# Designing a minibinder against a putative amidase domain

A lone phenylalanine stood out among the small and aliphatic side chains of a strand near the target's N-terminus. The target was a putative amidase domain-containing protein from Microbacteriaceae, and the binder had 72 residues. All structures and changes in binding described here came from computer prediction, with no laboratory measurement.

Target sequence: MLATTKVVASAITFAYTPDPAIEAAKAAAALDASRLASQLDYVETYWNEYNSAQYGVIGGNDCVNFTSQSLIARGWSMDSEWSFSAGGGYSSAWASSTAFNSYLAAHPERATPLTNDQRDQVEVGDVVQFDWDGSGDWDHTGIVTSVDGDTVLYASHTVDNFDQDIDSASAGRIMFWSI

Starting binder: QEFVDKEVSEEELEVMLKIIEEYRRRGRRPRRIVRITPKGTVFELIEELEENTYLFEVIAGNYMTLYRLRLE

A model of the two together, with the target as the first chain:
């Protein structure tokens, strides 16, 4: 157990009369929670079993294919820049960590970048990306599965991981996308 | 009506501490900082009353609770 903050609290309680704006915000939050649960259920189901009938396997670099599938489960819709078609074709952003990084940077309505120094803002369901040698190209992509202080765990394909510590391998750069 | 002593559950405190951390990170000049849990509980930091003493509004079910929370 780490040191705990001591708290002294006092309170007054009133009856709550529903406010339409607050009720709409609560409904939006419940929807977001349901979408996150669907994403995490997908990741838990398929991190070591591939959904190849629906999405194939992109040999040698399946990490973005898997991550993208989890975002579909979260309720994202494909577009002209990020897509997988029934015939097995896919856009570069669906299969390449560098292209996916560029896609997310161009779509601030979908994701907000976080640096490795901003781990206090990382949440489960966020995307993590690794640049192994610091070259400027992104090499690996996964989904955050657990956050506890500075300890962040993730899931991926190629290599197949679940609850793997992001610090278990040396990387030149690590960044996150807040979803 | 007066504030009365109240124990804060661990679950509630965790949310309030995250909001306070965000507030401090923004240099104690937040736009409205609101968090809503999956169960639909709404937490809002209303203001810092004095150093390390915070006023929160928490809406849960049919009740709205104002907390005066002091960190030591």
């Amino acid at each position: 157990m780490l040191a705990t903050t001591k708290v002294v609290a006092s309170a007054i309680t009133f009856a709550y009369t529903p406010d339409p704006a607050i009720e709409a915000a609560k409904a939006a939050a419940a929807l977001d929670a349901s979408r996150l649960a669907s994403q995490l259920d997908y990741v838990e189901t398929y991190w070591n079993e591939y959904n190849s009938a629906q999405y194939g396997v992109i040999g040698g670099n399946d990490c973005v294919n898997f991550t993208s599938q989890s975002l579909i489960a979260r309720g994202w819709s494909m577009d002209s820049e990020w897509s997988f078609s029934a015939g097995g074709g896919y856009s570069s952003a669906w299969a390449s960590s560098t292209a996916f990084n560029s896609y997310l940077a161009a779509h601030p309505e979908r994701a907000t970048p976080l640096t490795n120094d901003q781990r206090d803002q990382v949440e489960v369901g966020d995307v993590v990306q690794f640049d192994w040698d610091g070259s400027g190209d992104w090499d690996h992509t996964g989904i955050v599965t657990s956050v506890d202080g500075d300890t962040v765990l993730y899931a991926s394909h190629t290599v197949d991981n679940f609850d793997q510590d992001i610090d278990s391998a040396s990387a030149g750069r690590i960044m996150f996308w807040s979803i | 009506q007066e504030f009365v002593d109240k124990e804060v559950s661990e679950e509630e405190l965790e949310v309030m501490l995250k909001i306070i951390e965000e507030y401090r990170r923004r240099g104690r000049r937040p736009r409205r900082i609101v968090r809503i849990t999956p169960k639909g509980t709404v937490f809002e930091l209303i203001e810092e009353l004095e150093e390390n003493t915070y006023l929160f509004e928490v809406i849960a079910g049919n009740y709205m609770t104002l907390y005066r929370l002091r960190l030591e």

That phenylalanine was target F14. The binder's last strand paired with the target's backbone from K6 to Y16, while binder V4 and K6 hydrogen-bonded to target A11 and A9. Binder I36, P38 and V42 rested on a nearby target helix.

Each step was compared with the baseline, the best design so far. Below, residues belong to the binder unless marked as the target's.

## Step 1: D5->A + P38->V + L66->A + L71->A

This variant was predicted to bind much more weakly and had no reliable pose. L66 had packed on target F14, and P38 on target A33. Alanine probably covered the aromatic ring poorly, although any of the four substitutions could have contributed.

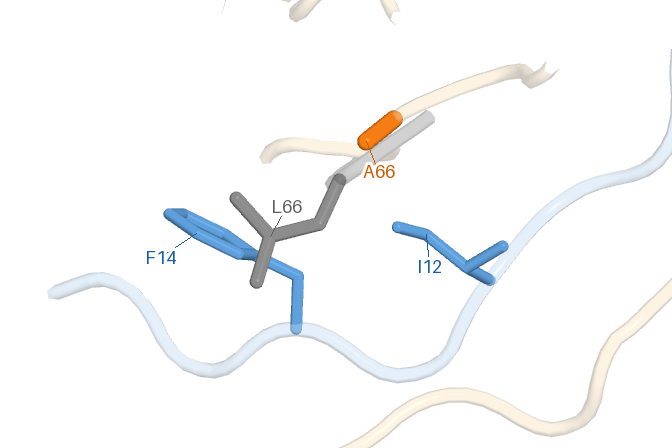
L66->A beside target I12 and F14, with the old side chain gray, the new one orange and target residues blue. Each close-up shows one of several predicted models, with close polar atoms joined by dashes; only those that persist from model to model count as bonds in the text.

## Step 2: L13->A + E21->K

Predicted binding weakened. K21 replaced a like-charge encounter with target D120 by a salt bridge to target E44, but A13 only grazed target V7, where leucine had packed. L17 took up contact with that valine. A better charge match was not enough in this pair.

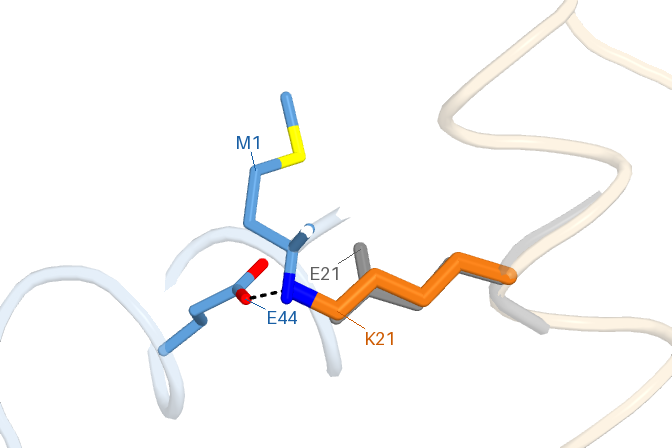
E21->K with target M1 and E44.

## Step 3: V4->L + V8->K + L69->E + R70->T

The model predicted far weaker binding and could not place the binder with confidence. V4 and R70 had made backbone hydrogen bonds to target A11 and V8. L69 had packed on target V7, a nonpolar neighbour that plausibly suited glutamate badly.

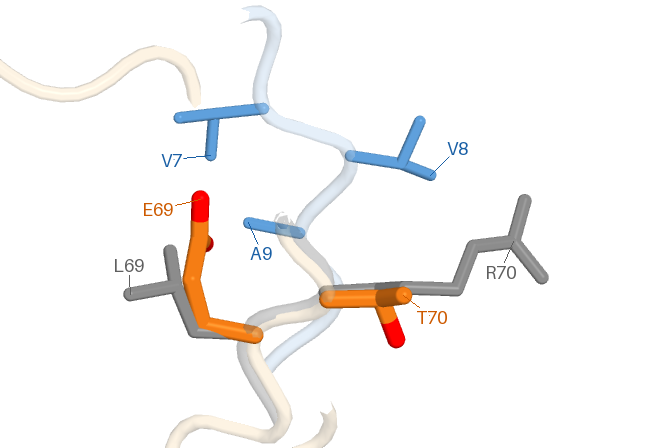
R70->T and L69->E near target V7, V8 and A9, shown on the baseline's pose.

## Step 4: R32->G + R35->M

The pair was predicted to bind more weakly. Neither arginine had contributed much: R35 brushed target E123, a contact methionine lost, and G32 now skimmed target A29. Elsewhere, R25 lost its salt bridge to target D120, so the cost may have been indirect.

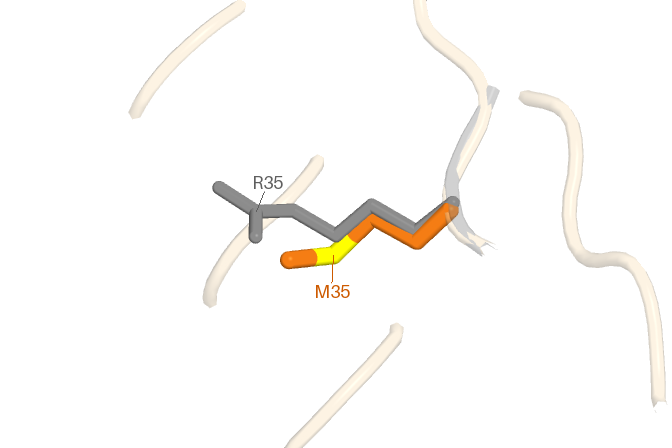
R35->M, with no target residue close enough to draw.

## Step 5: F3->E + D5->E + G40->D + R68->F

Much weaker binding was predicted, with no dependable pose. F3 had lain across target S10, A11 and I12, and R68 had paired with the backbone of target S10. Exchanging a broad nonpolar ring for a charge was one plausible cause.

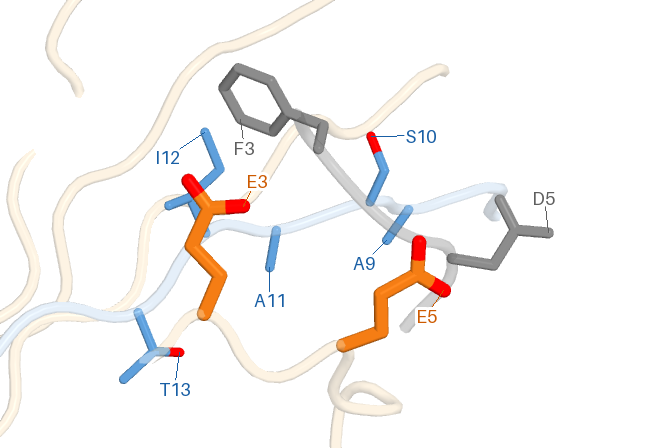
F3->E and D5->E along target A9 to T13, shown on the baseline's pose.

## Step 6: V42->A + E72->M

Predicted binding stayed about the same, and the starting design remained the baseline. M72 kept the backbone hydrogen bond to target K6 and added packing on target K6, V7 and V8. A42 largely gave up valine's packing on target K26. Gain and loss may have cancelled.

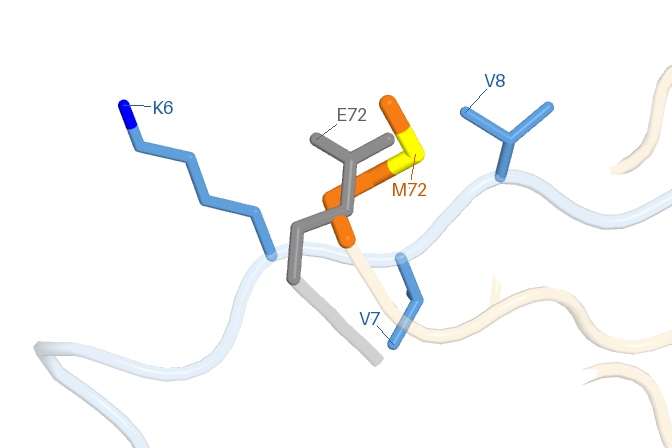
E72->M beside target K6, V7 and V8.

## Step 7: V4->P + Y63->G + L66->V + E72->M

These four were predicted to weaken binding. The backbone hydrogen bonds at 4, 66 and 72 survived, and M72 again added packing. However, G63 lost tyrosine's contact with target T13, and the shorter V66 no longer packed on target F14. Strand pairing apparently needed side-chain support.

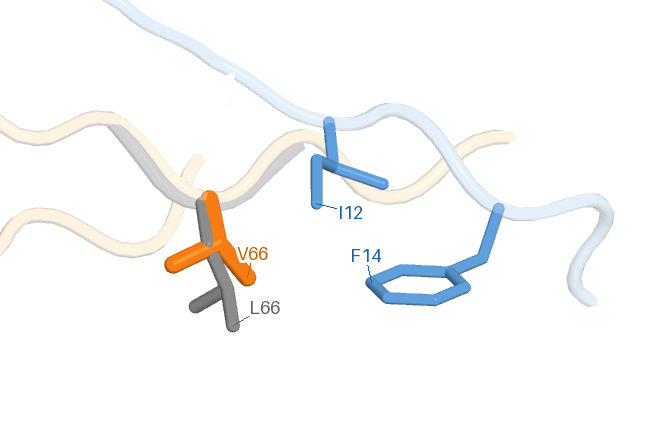
L66->V beside target I12 and F14.

## Step 8: F3->L + L69->I

This variant was predicted to bind far more weakly, and its placement became uncertain. Both substitutions preserved hydrophobicity, so shape may have mattered: leucine lacked the flat ring that had covered target S10 to I12, and isoleucine branched differently from the leucine on target V7.

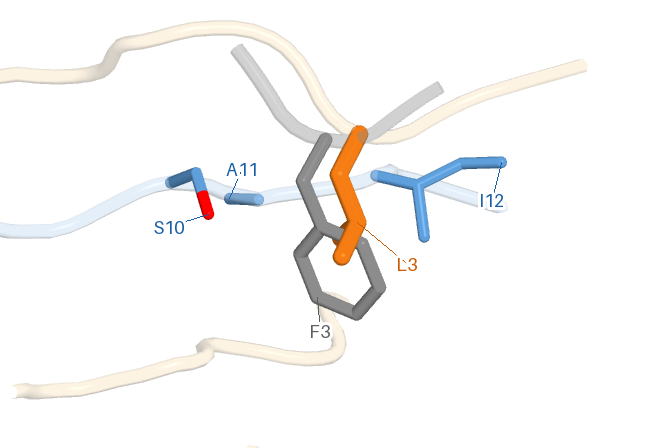
F3->L beside target S10, A11 and I12.

## Step 9: D5->E + R25->I + I59->P + R68->K

Binding was predicted to weaken, and the pose shifted. I25 lost arginine's salt bridge to target D120. P59 only grazed target Y16, where isoleucine had packed, and proline may also have distorted its strand. E5 and K68 reproduced the old contacts.

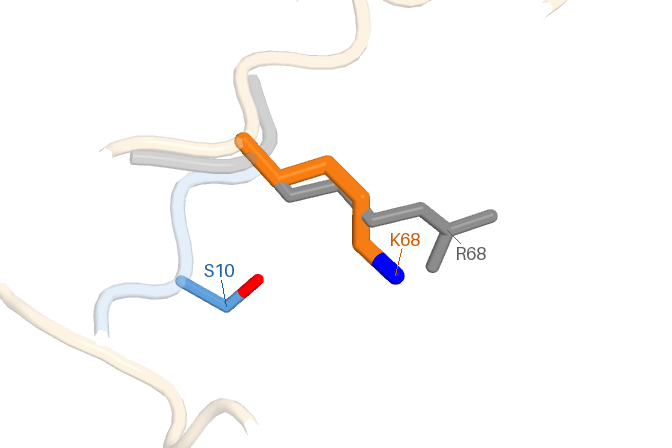
R68->K beside target S10.

## Step 10: D5->S + L13->A + R32->G + R35->M

This combination was predicted to bind more tightly and became the baseline. S5, like aspartate, only brushed target A9 and S10. A13 loosened its hold on target V7, G32 skimmed target A29 and A33, and M35 made no lasting contact. The binder shifted, however: L17 packed on target V7, V34 on target A29, and Q1 hydrogen-bonded to the backbone of target T13, while R25 left target D120.

Three of these substitutions had appeared in the weaker variants of steps 2 and 4. Their effect seemingly depended on context, and D5->S was never tested alone.

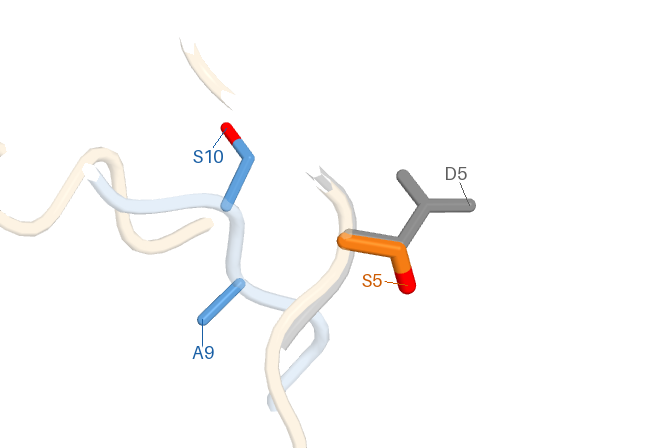
D5->S beside target A9 and S10.

## Step 11: E57->Q + T65->I

Predicted binding fell sharply. Neutral Q57 lost the salt bridge to target K26, and I65, lacking a hydroxyl, lost the hydrogen bond to target T13. Each removed a specific polar partnership, so either could have driven the loss.

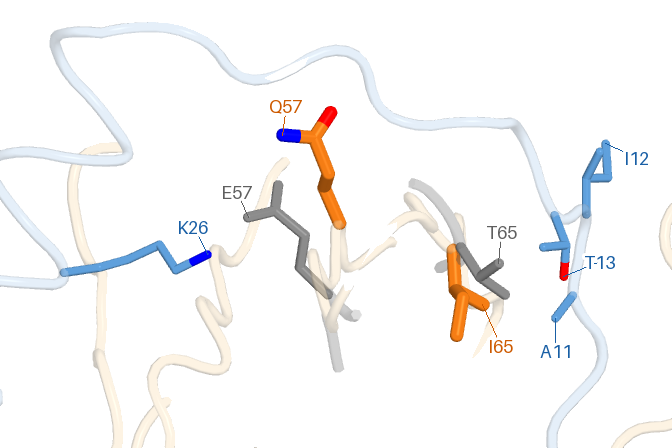
T65->I and E57->Q with target A11, I12, T13 and K26.

## Step 12: L17->R + E22->S

The variant was predicted to bind much more weakly. R17 traded leucine's packing on target T5 and V7 for contacts nearer the target's N-terminus, including hydrogen bonds to the backbone of target L2 and T5. These apparently compensated poorly. Position 22 had no stable contact before or after.

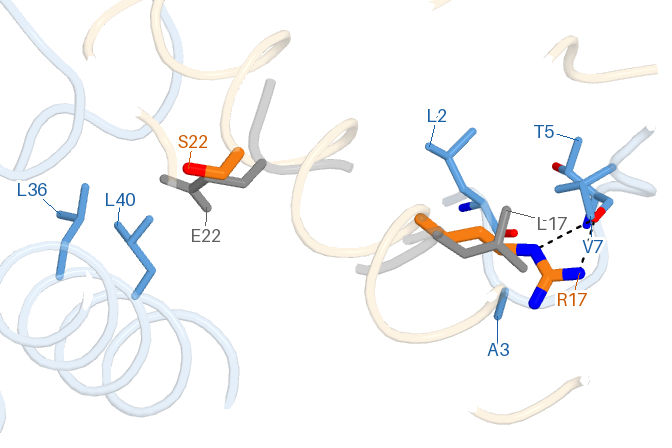
L17->R and E22->S with target L2, A3, T5, V7, L36 and L40.

## Step 13: F3->I + R25->K + N62->P + M64->L

Far weaker binding was predicted, without a trustworthy pose. N62 had paired with the backbone of target Y16, and proline has no amide hydrogen to donate. M64 had packed on target F14 and Y16, R25 on target L40, and F3 on target S10 to I12, leaving several possible causes.

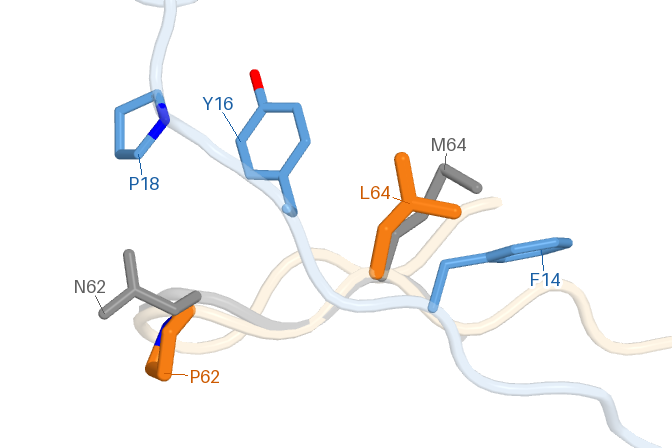
M64->L and N62->P near target F14, Y16 and P18.

## Step 14: L17->N + E72->L

These substitutions were predicted to weaken binding greatly. N17 left target T5 and V7 for target L2. L72 lost the backbone hydrogen bond to target K6, and R70 lost its own to target V8, suggesting that this end of the strand pairing had come undone.

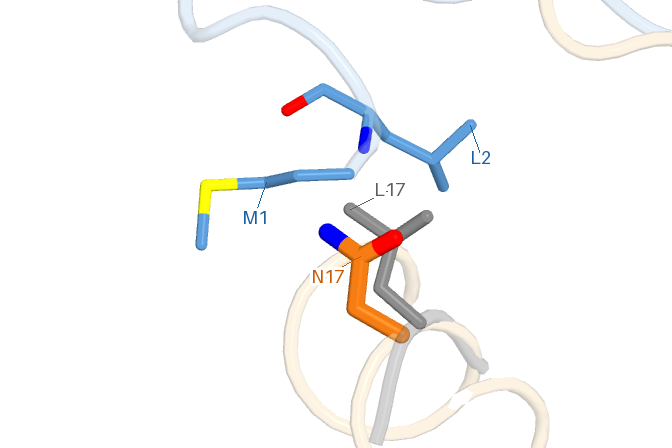
L17->N beside target M1 and L2.

## Step 15: R25->K + E57->D + I59->E + E72->Q

The prediction was for much weaker binding, with no convincing pose. I59 had packed on target Y16 and K26, a role glutamate probably filled poorly. D57 kept its charge but had less reach toward target K26. The contacts of R25 with target L40 and E72 with target K6 were also at stake.

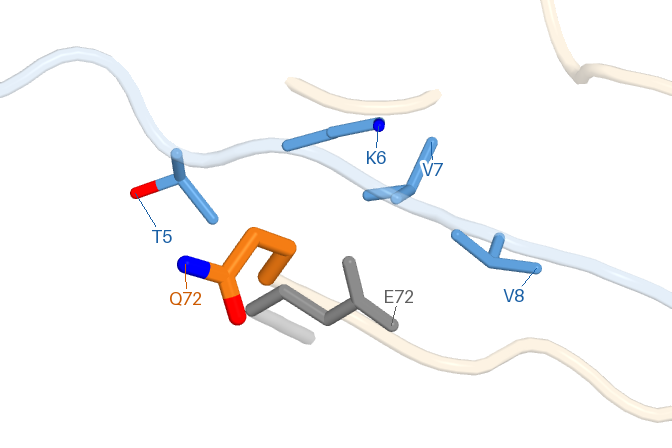
E72->Q near target T5 to V8, shown on the baseline's pose.

## Step 16: I46->L + A60->E

The pair was predicted to bind more tightly and was carried forward as the baseline. Neither position made a lasting target contact before or after, so the contacts did not explain the gain.

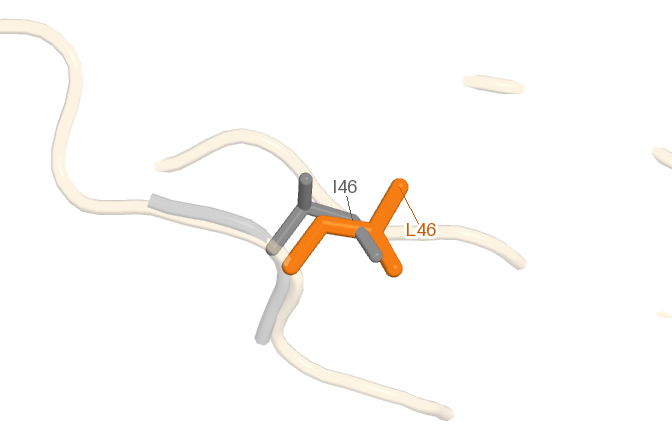
I46->L, with no target residue close enough to draw.

## Step 17: E2->R + F3->V + R25->E + R31->Y

This variant was predicted to bind far more weakly, and no reliable pose emerged. In the baseline, R25 formed salt bridges with target D41 and E44, which glutamate would be expected to repel. Y31 could not reproduce arginine's salt bridge to target E123, and V3 removed the aromatic ring. E2 had made only slight contact.

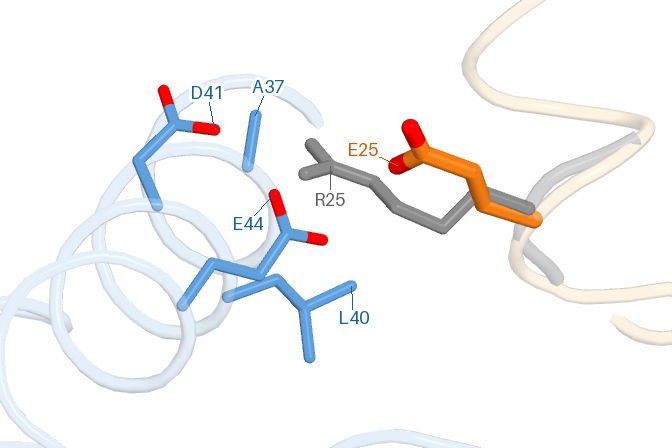
R25->E near target A37, L40, D41 and E44, shown on the baseline's pose.

## The final design

The best design came from step 16 and carried D5->S + L13->A + R32->G + R35->M + I46->L + A60->E. It was predicted to bind much more tightly than the start, with a confidently modelled interface.

Final binder: QEFVSKEVSEEEAEVMLKIIEEYRRRGRRPRGIVMITPKGTVFELLEELEENTYLFEVIEGNYMTLYRLRLE

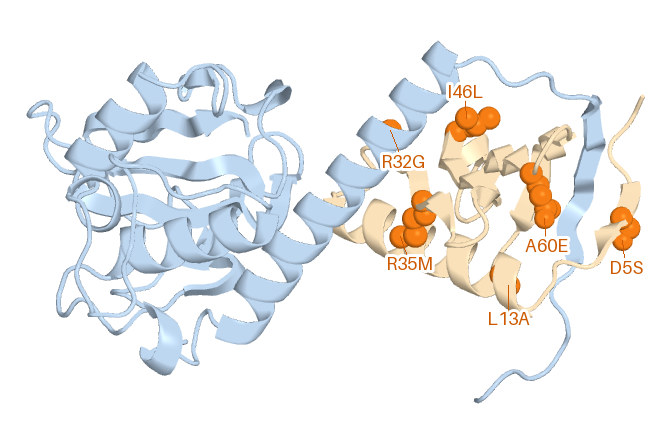
The final complex, with the target pale blue, the binder pale orange and side chains that differ from the start as orange spheres.

## What this target wants from a binder

The predictions favored backbone pairing along target V7 to Y16, carried by binder positions 4, 6, 8, 62, 64, 66 and 68. Nonpolar side chains backed it up: F3 over target S10 to I12, M64 and L66 on target F14, I59 on target Y16, and V34 and I36 against the target helix. Around these, the models favored a hydroxyl at 65 for target T13, glutamates at 44 and 57 for target K26, and arginines at 25 and 31 for target D41, E44 and E123.

They disfavored variants that replaced F3, even with other hydrophobic residues, shortened L66, put polar residues at 17, placed proline at 59 or 62, or reversed the charge at 25. Because substitutions always came in groups, these preferences remained inferences. Both predicted gains came mostly from positions with little direct contact, while the residues gripping target I12 to Y16 were left in place.